Shaping a nanobody to the surface of profilin 1

The site considered here on profilin 1 from Clupeocephala poses a problem of mixed chemistry. Hydrophobic side chains lie among acidic and basic ones, spread over helices, strands and loops, and any polar group that a binder covers must give up some of its water. The binder is a nanobody of 119 residues, with three variable loops, CDR1 to CDR3, carried on a framework. All structures and outcomes here are computed predictions, and no binding has been measured in an experiment.

The target sequence is: GAQSTAAEIKAMMSLDRSPLFASGLHLSGNKCTVLRDNLHTEGDNTLDVKMRPTATDTNSYSITIAKSGQTLIIVKGMKDIPGGKINIKASDMMQYLRKSGF

The starting nanobody is: EVQLVESGGGVVQPGGSLRLSCAASGFTVSGTPMYWYRQAAGIERELIASIESRDRTQYVDSVKGRFTISRDNSENTMYLQMNSLRAEDTGLYYCAATLLDDGDFVLYWGQGTLVTVSS

Computed backbone of the complex, before any changes:
């Protein structure tokens, strides 16, 4: 399903970012290309990736991961939705959770 | 309209140094996530260094302490200073940038510059 493994979450959160760029990121076993990584950058806290096509789905999808404290928000866009729009949505959701104590 | 042009590659002995340049046009390097990749013969292109929008840098382990990524906003150019070069550093070096193009993140590539480390 859409479940990310503990290993995938750990890789995403690692302070050493070089493996993400060298090997990419996997979400629920699907390989994603890292396009912009500010997950640990104060004032941004987002990571933008593109999910690669598979044998059963030839579309690529924009995904933004946002961080607030220990909480991650993962937003996957529908096909053809621009990554910049997904980033804004993820950032807005993160800000909402931060104001709510999360 | 977006162009990335690498230069500074060449032949160098082990232990030597080279400085690669990536001249950008069609966008400003300031604030743009930018990268150096390298490709050895028969191997897929690999990321080796990055500089993100607030000039935070990351390096793969094989180049940490030897390579330094930087940029000069007044010349709109990114650099890679490569010191203590080894035979395994031989390859084609590409610069790349992530830009927001019509609302989407798009990775743009240069044509590459060849670095050969041999005695």
């Amino acid at each position: 399903g859409a479940q990310s493994t503990a290993a995938e979450i750990k890789a995403m959160m690692s302070l050493d970012r070089s493996p993400l760029f060298a090997s990419g990121l996997h979400l629920s076993g699907n390989k994603c290309t890292v396009l912009r990584d500010n997950l640990h950058t104060e004032g941004d806290n987002t990571l933008d990736v593109k999910m690669r096509p598979t044998a059963t789905d030839t579309n690529s999808y924009s995904i933004t991961i946002a961080k607030s404290g220990q909480t991650l928000i993962i937003v996957k866009g529908m096909k053809d939705i621009p990554g910049g729009k997904i980033n804004i949505k993820a950032s807005d959701m993160m800000q909402y959770l931060r104001k709510s104590g999360f | 309209e977006v162009q990335l042009v690498e230069s500074g590659g060449g032949v160098v002995q082990p232990g030597g140094s080279l400085r690669l340049s990536c001249a950008a046009s069609g966008f400003t390097v300031s604030g743009t996530p930018m990268y150096w990749y390298r490709q050895a013969a028969g191997i897929e292109r690999e990321l080796i260094a990055s500089i993100e929008s607030r000039d935070r840098t990351q390096y793969v382990d094989s180049v940490k302490g030897r390579f330094t990524i930087s940029r000069d906003n007044s010349e709109n150019t990114m650099y890679l200073q490569m010191n203590s070069l080894r035979a395994e550093d031989t390859g084609l070096y590409y610069c790349a940038a992530t830009l927001l193009d019509d609302g989407d993140f798009v990775l743009y590539w240069g044509q590459g510059t060849l670095v050969t480390v041999s005695s």

Residues are numbered sequentially along each chain, without an antibody numbering scheme. In the starting CDR3, Phe105 lies against the target's Leu35, Arg36, Asp48, Gly83, Gly84 and Asn87, while Asp104 forms a salt bridge with target Lys50. The binder's Thr98 and Tyr35 both hydrogen bond to the backbone of target Leu35, and its Tyr35 and Leu47 rest on target Phe21. Each step mutates the running best, initially this design, and is compared with it.

The first step changes glutamate 52 to leucine in CDR2 and threonine 98 to tyrosine in CDR3, and the variant ranks far worse. It cannot be placed reliably on the target. Glu52 only grazes target Asp37 and Asn38, whereas Thr98 both touches and hydrogen bonds to target Leu35. A bulky ring may not fit there, although the effects of the two mutations cannot be separated.

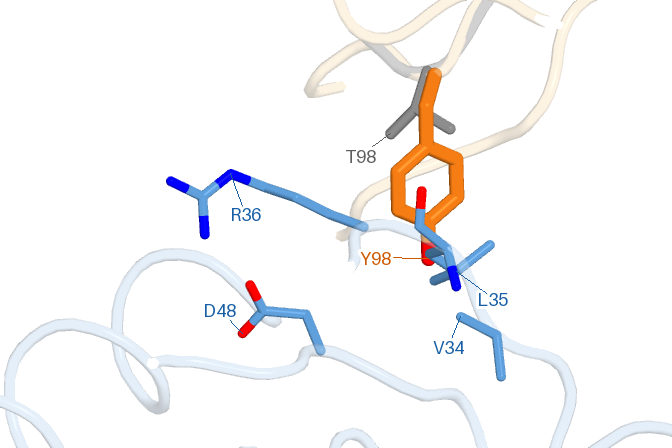
Threonine 98 to tyrosine, overlaid on the earlier pose near target Leu35 and Arg36, with the old side chain gray, the new one orange and target residues blue. Here and below, any dashes link polar atoms that lie close in one sampled model; the text follows the consensus of the predictions, so the two can differ.

Mutating arginine 54 to threonine in CDR2 leaves the ranking about level. The arginine lies against target Thr41 and hydrogen bonds to the backbone of target Glu42. The shorter threonine only brushes Thr41, while binder Gln58 gains a contact with target Ser18. The arginine's hydrogen bond therefore seems dispensable, but the starting design remains the running best.

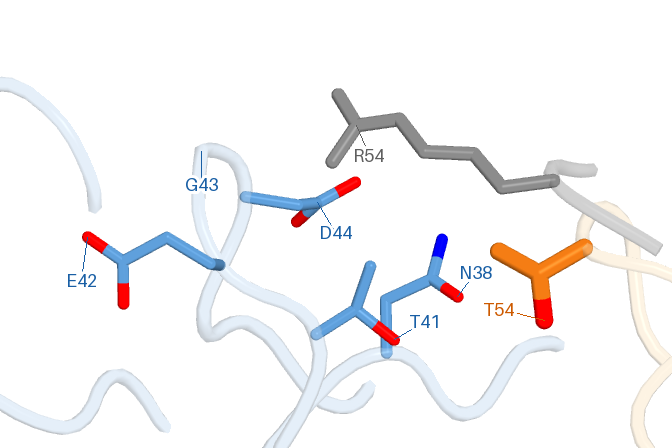
Arginine 54 to threonine, with target Asn38, Thr41 and Glu42.

The next step combines tyrosine 35 to glutamate in CDR1 with phenylalanine 105 to tyrosine, and ranks far worse. No dependable pose emerges. Glutamate replaces a ring that covers target Phe21 with a charge, while tyrosine adds a hydroxyl in the close surroundings of position 105. From this step alone, either could be responsible.

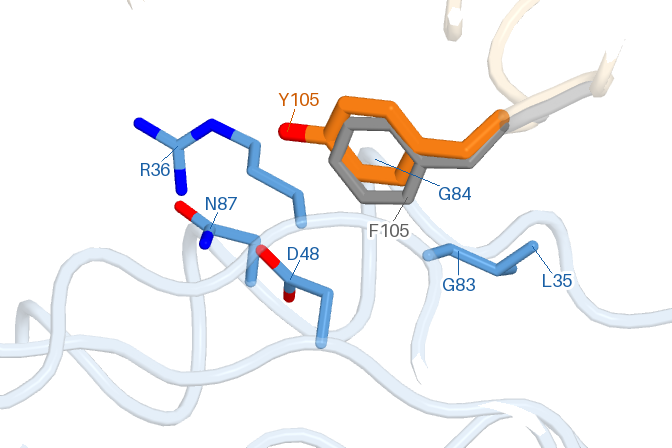
Phenylalanine 105 to tyrosine, overlaid on the earlier pose among target Leu35, Arg36, Asp48 and Asn87.

With glycine 103 to aspartate in CDR3, the design ranks better and becomes the running best. The main-chain hydrogen bond to target Gly84 survives, and the new side chain lies against target Pro82 and Lys85. Binder Ser50 and Gln58 also come into contact with target Phe21. Aspartate may help by adding surface and restraining a flexible loop. Its charge should suit the nearby lysine, though no salt bridge appears.

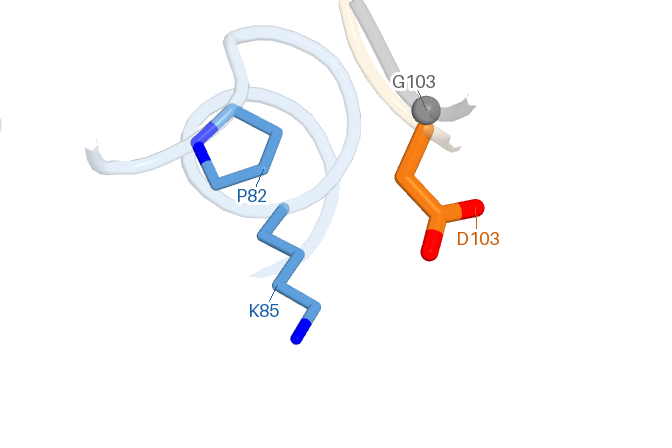
Glycine 103 to aspartate, beside target Pro82 and Lys85.

Changing serine 53 to glycine in CDR2 together with threonine 98 to asparagine gives a variant that ranks far worse. Its position on the target is uncertain. Ser53 makes only glancing contact with target Asn38, but glycine could loosen the loop. Asparagine, though polar, may lack the geometry that lets threonine bond to the backbone of target Leu35.

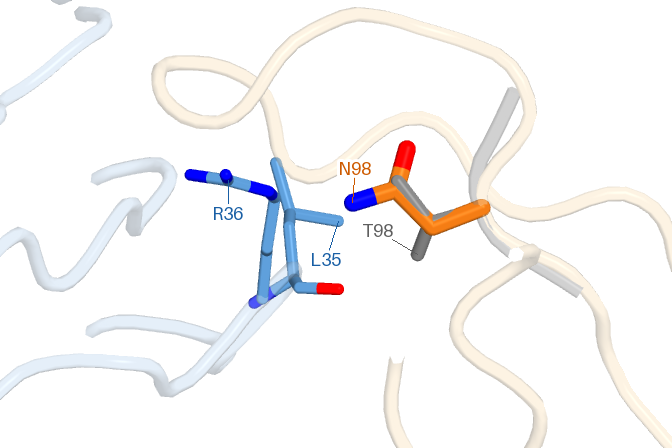
Threonine 98 to asparagine, overlaid on the earlier pose beside target Leu35 and Arg36.

The mutation of tyrosine 35 to phenylalanine ranks better and is carried forward with Asp103. Removing the hydroxyl sacrifices a hydrogen bond to the backbone of target Leu35, and the ring only lightly touches that residue and its neighbor Val34. Elsewhere, binder Glu52 settles against target Asp37 and hydrogen bonds to its backbone, while the backbone of binder Tyr59 bonds to target Ser18. The benefit may thus be indirect, with the trimmed ring letting CDR2 sit more closely.

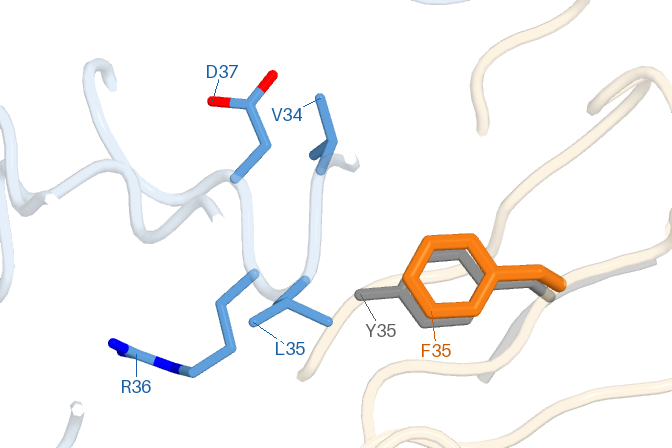
Tyrosine 35 to phenylalanine, along the target strand from Val34 to Asp37.

A step that takes aspartate 104 to tyrosine ranks worse. Aspartate pairs with target Lys50, hydrogen bonds to the backbone of target Gly83 and touches target Pro82. Tyrosine keeps the proline contact and finds the backbone of target Asp80, but gives up both original polar interactions. A neutral ring appears to be a poor exchange for a carboxylate facing a lysine.

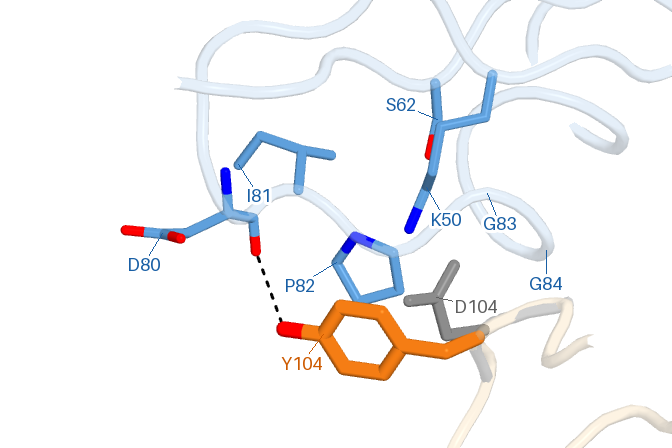
Aspartate 104 to tyrosine, with target Lys50, Asp80, Pro82 and Gly83.

Phenylalanine 35 to isoleucine, paired with glutamate 52 to arginine, ranks far worse. The prediction settles on no trustworthy arrangement. Isoleucine substitutes a branched chain for a flat ring, and arginine brings length and opposite charge where Glu52 meets the backbone of target Asp37. That acidic neighbor might seem inviting for arginine, but any attraction is insufficient to rescue this pair.

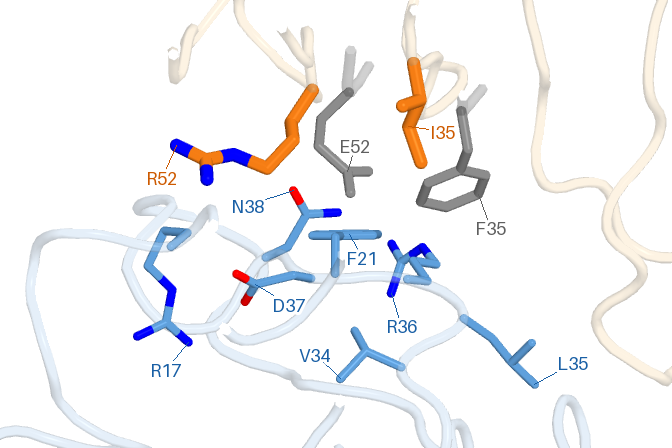
Glutamate 52 to arginine and phenylalanine 35 to isoleucine, with target Phe21, Leu35, Asp37 and Asn38.

On its own, phenylalanine 105 to aspartate ranks far worse. The complex no longer has a credible pose. The ring normally fills the space between target Leu35 and Arg36 and the helix bearing Gly83 and Gly84. Aspartate would probably leave much of it empty while burying a negative charge near target Asp48.

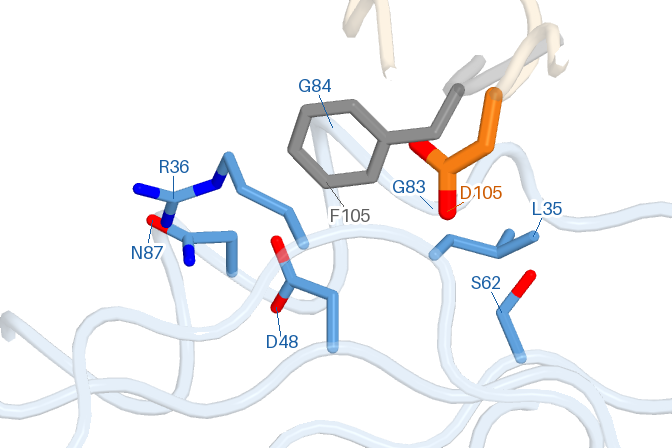
Phenylalanine 105 to aspartate, among target Leu35, Arg36, Asp48 and Gly84.

When phenylalanine 105 to tyrosine is made alone, the design ranks about the same, and Phe105 is retained. The ring keeps its contacts except that with target Asn87, and gains a hydrogen bond to target Arg36. This tolerance points to Glu35 as the likelier cause of the earlier paired failure, although the running best has changed since then.

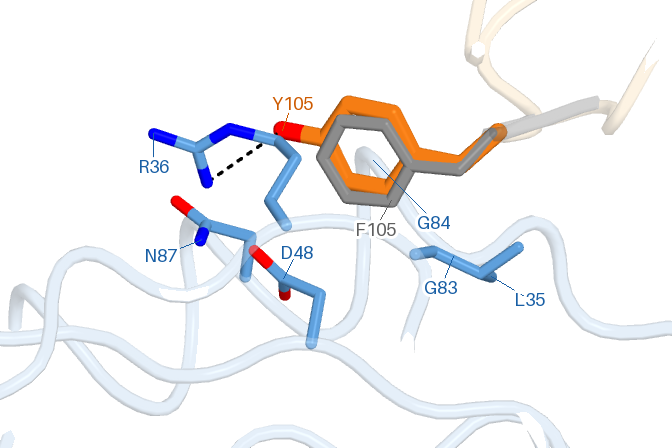
Phenylalanine 105 to tyrosine, with target Leu35, Arg36, Asp48 and Asn87.

Combining aspartate 103 to asparagine with phenylalanine 105 to glutamate yields a design that ranks far worse. No reliable placement is found. Asparagine could in principle preserve the main-chain bond to target Gly84, so suspicion falls on glutamate, which again puts an acid in place of the ring. The pairing leaves that inference unproven.

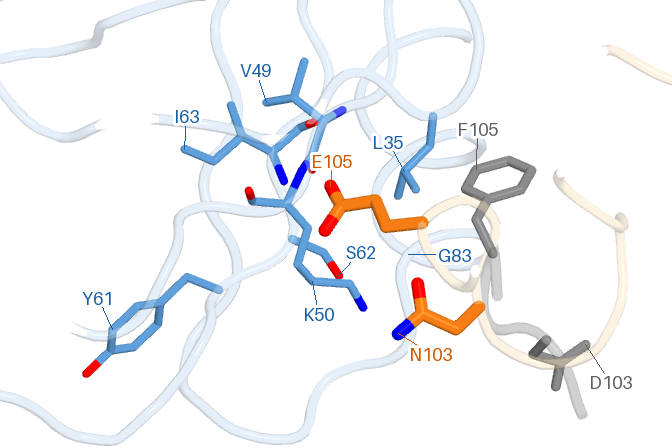
Phenylalanine 105 to glutamate and aspartate 103 to asparagine, overlaid on the earlier pose near target Leu35, Lys50, Ser62 and Gly83.

After the single mutation of threonine 98 to isoleucine, the design ranks far worse. It too lacks a well-defined pose. Isoleucine keeps threonine's branching, but is larger and has no hydroxyl to offer the backbone of target Leu35. The position seems to need a small, precisely placed hydrogen-bonding group, which would also fit the results for the pairs containing tyrosine and asparagine here.

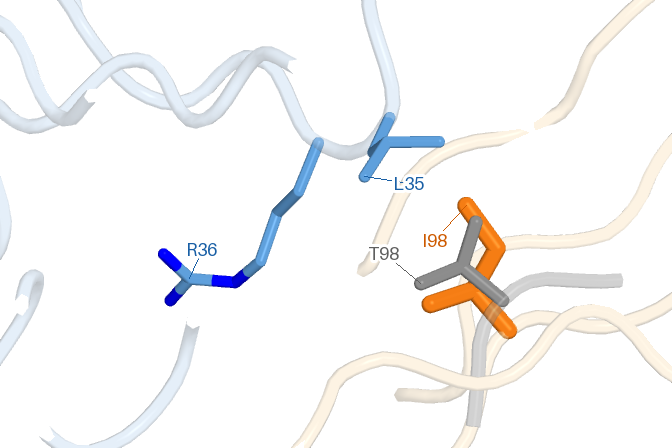
Threonine 98 to isoleucine, beside target Leu35 and Arg36.

In CDR1, proline 33 to glutamate ranks worse. Both residues lie against target Arg36, and glutamate adds a hydrogen bond to target Asn38. However, binder Glu52 loses its packing and its hydrogen bond with target Asp37. Losing proline's rigidity, or crowding another acid into this region, may cost more than the new bond returns.

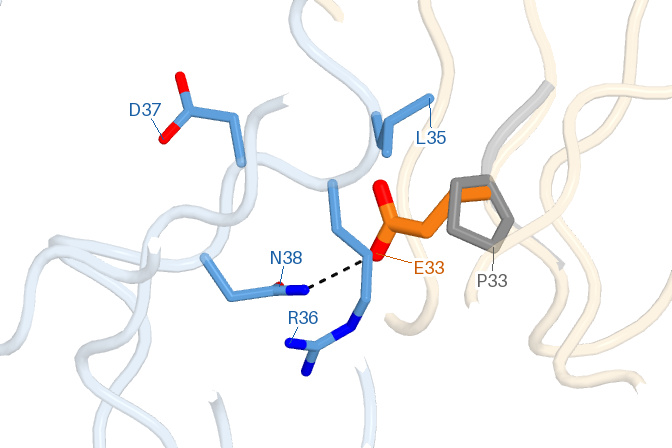
Proline 33 to glutamate, with target Arg36, Asp37 and Asn38.

The variant carrying phenylalanine 35 to leucine and glutamate 52 to asparagine ranks far worse. The new leucine reaches target Phe21, and Asn52 trades target Asp37 for hydrogen bonds to target Asn38 and Thr41. Binder Ser53 also bonds to Asn38, and binder Arg54 forms a salt bridge with target Asp44. Against these gains, binder Gln58 and Val60 both lose contact with Phe21. Coverage of that ring may matter more than added polar contacts, though neither mutation can be blamed individually.

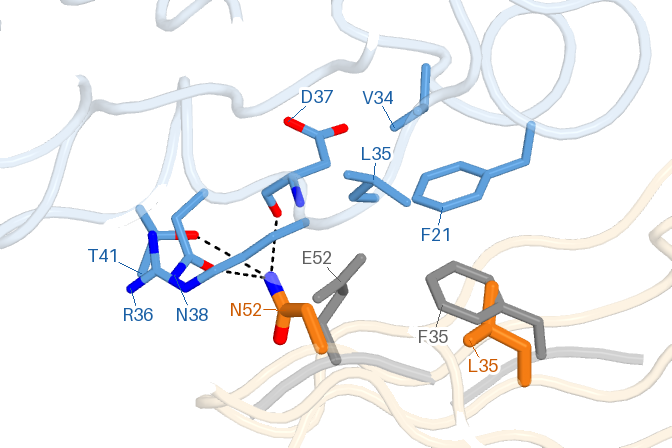
Glutamate 52 to asparagine and phenylalanine 35 to leucine, with target Phe21, Asp37, Asn38 and Thr41.

Two CDR2 mutations, serine 50 to methionine and tyrosine 59 to tryptophan, together rank better, and both enter the running best. Methionine keeps serine's contact with target Phe21 and extends to target Asp37. Trp59 only skims target Ser18, which loses its hydrogen bonds to the binder's backbone at 59 and to binder Lys64. A longer, nonpolar chain beside Phe21 is a plausible source of the gain, but neither mutation is tested alone.

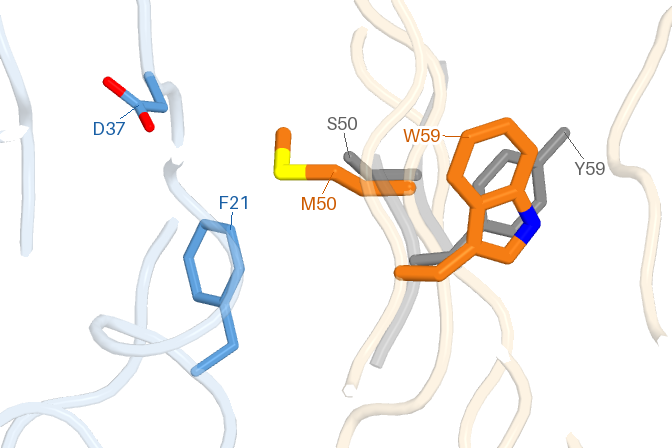
Serine 50 to methionine and tyrosine 59 to tryptophan, with target Phe21 and Asp37.

Changing phenylalanine 105 to isoleucine makes the design rank far worse. Isoleucine touches the same target residues except Asn87, and binder Thr98 gains a contact with target Arg36. Meanwhile, the binder's Phe35, Met50 and Asp61 lose their interactions with target Leu35, Asp37 and Ser18, respectively. Hydrophobicity alone seems insufficient here, and a broad, flat ring may be needed to seat the rest of the interface.

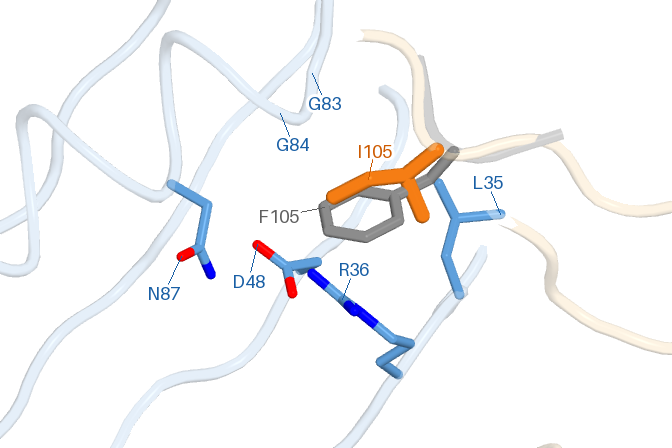
Phenylalanine 105 to isoleucine, among target Leu35, Arg36, Asp48 and Asn87.

The best design overall carries tyrosine 35 to phenylalanine, serine 50 to methionine, tyrosine 59 to tryptophan and glycine 103 to aspartate. It ranks far better than the start, and its interface is predicted with moderate confidence.

Its sequence is: EVQLVESGGGVVQPGGSLRLSCAASGFTVSGTPMFWYRQAAGIERELIAMIESRDRTQWVDSVKGRFTISRDNSENTMYLQMNSLRAEDTGLYYCAATLLDDDDFVLYWGQGTLVTVSS

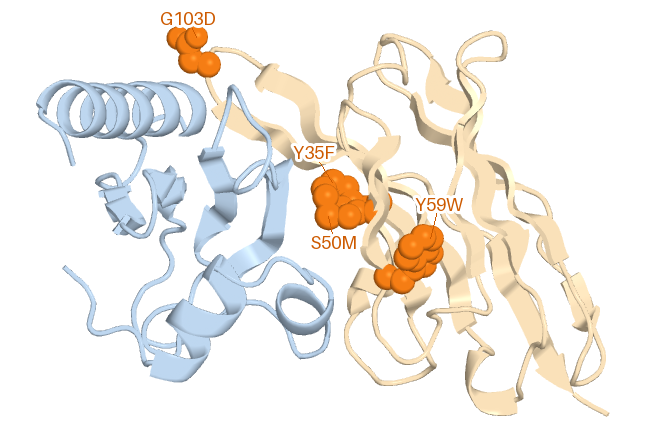
The whole final complex, with the target pale blue, the binder pale orange and side chains that differ from the start as orange spheres.

For this target, the predictions favor a binder anchored through CDR3. Position 105 calls for an aromatic ring, phenylalanine or tyrosine, between the target's Leu35 strand and Gly84 helix. Threonine is preferred at 98, where it bonds to that strand's backbone. Aspartate suits both 104, opposite target Lys50, and 103, beside target Pro82 and Lys85.

A second patch surrounds target Phe21 with the binder's Leu47, Met50, Gln58 and Val60, and appears to reward largely nonpolar packing, with Met50 supported only in combination with Trp59. Nearby, the predictions prefer phenylalanine to tyrosine at binder position 35. Glutamate remains the safest choice at 52, although its replacements all come paired with other mutations. Framework Glu44 adds salt bridges to target Lys31 and Arg52, whose importance is untested. The predictions argue against an acid or isoleucine at 105, larger residues at 98, tyrosine at 104 and glutamate at 33, and more generally against gaining new polar contacts at the expense of existing packing.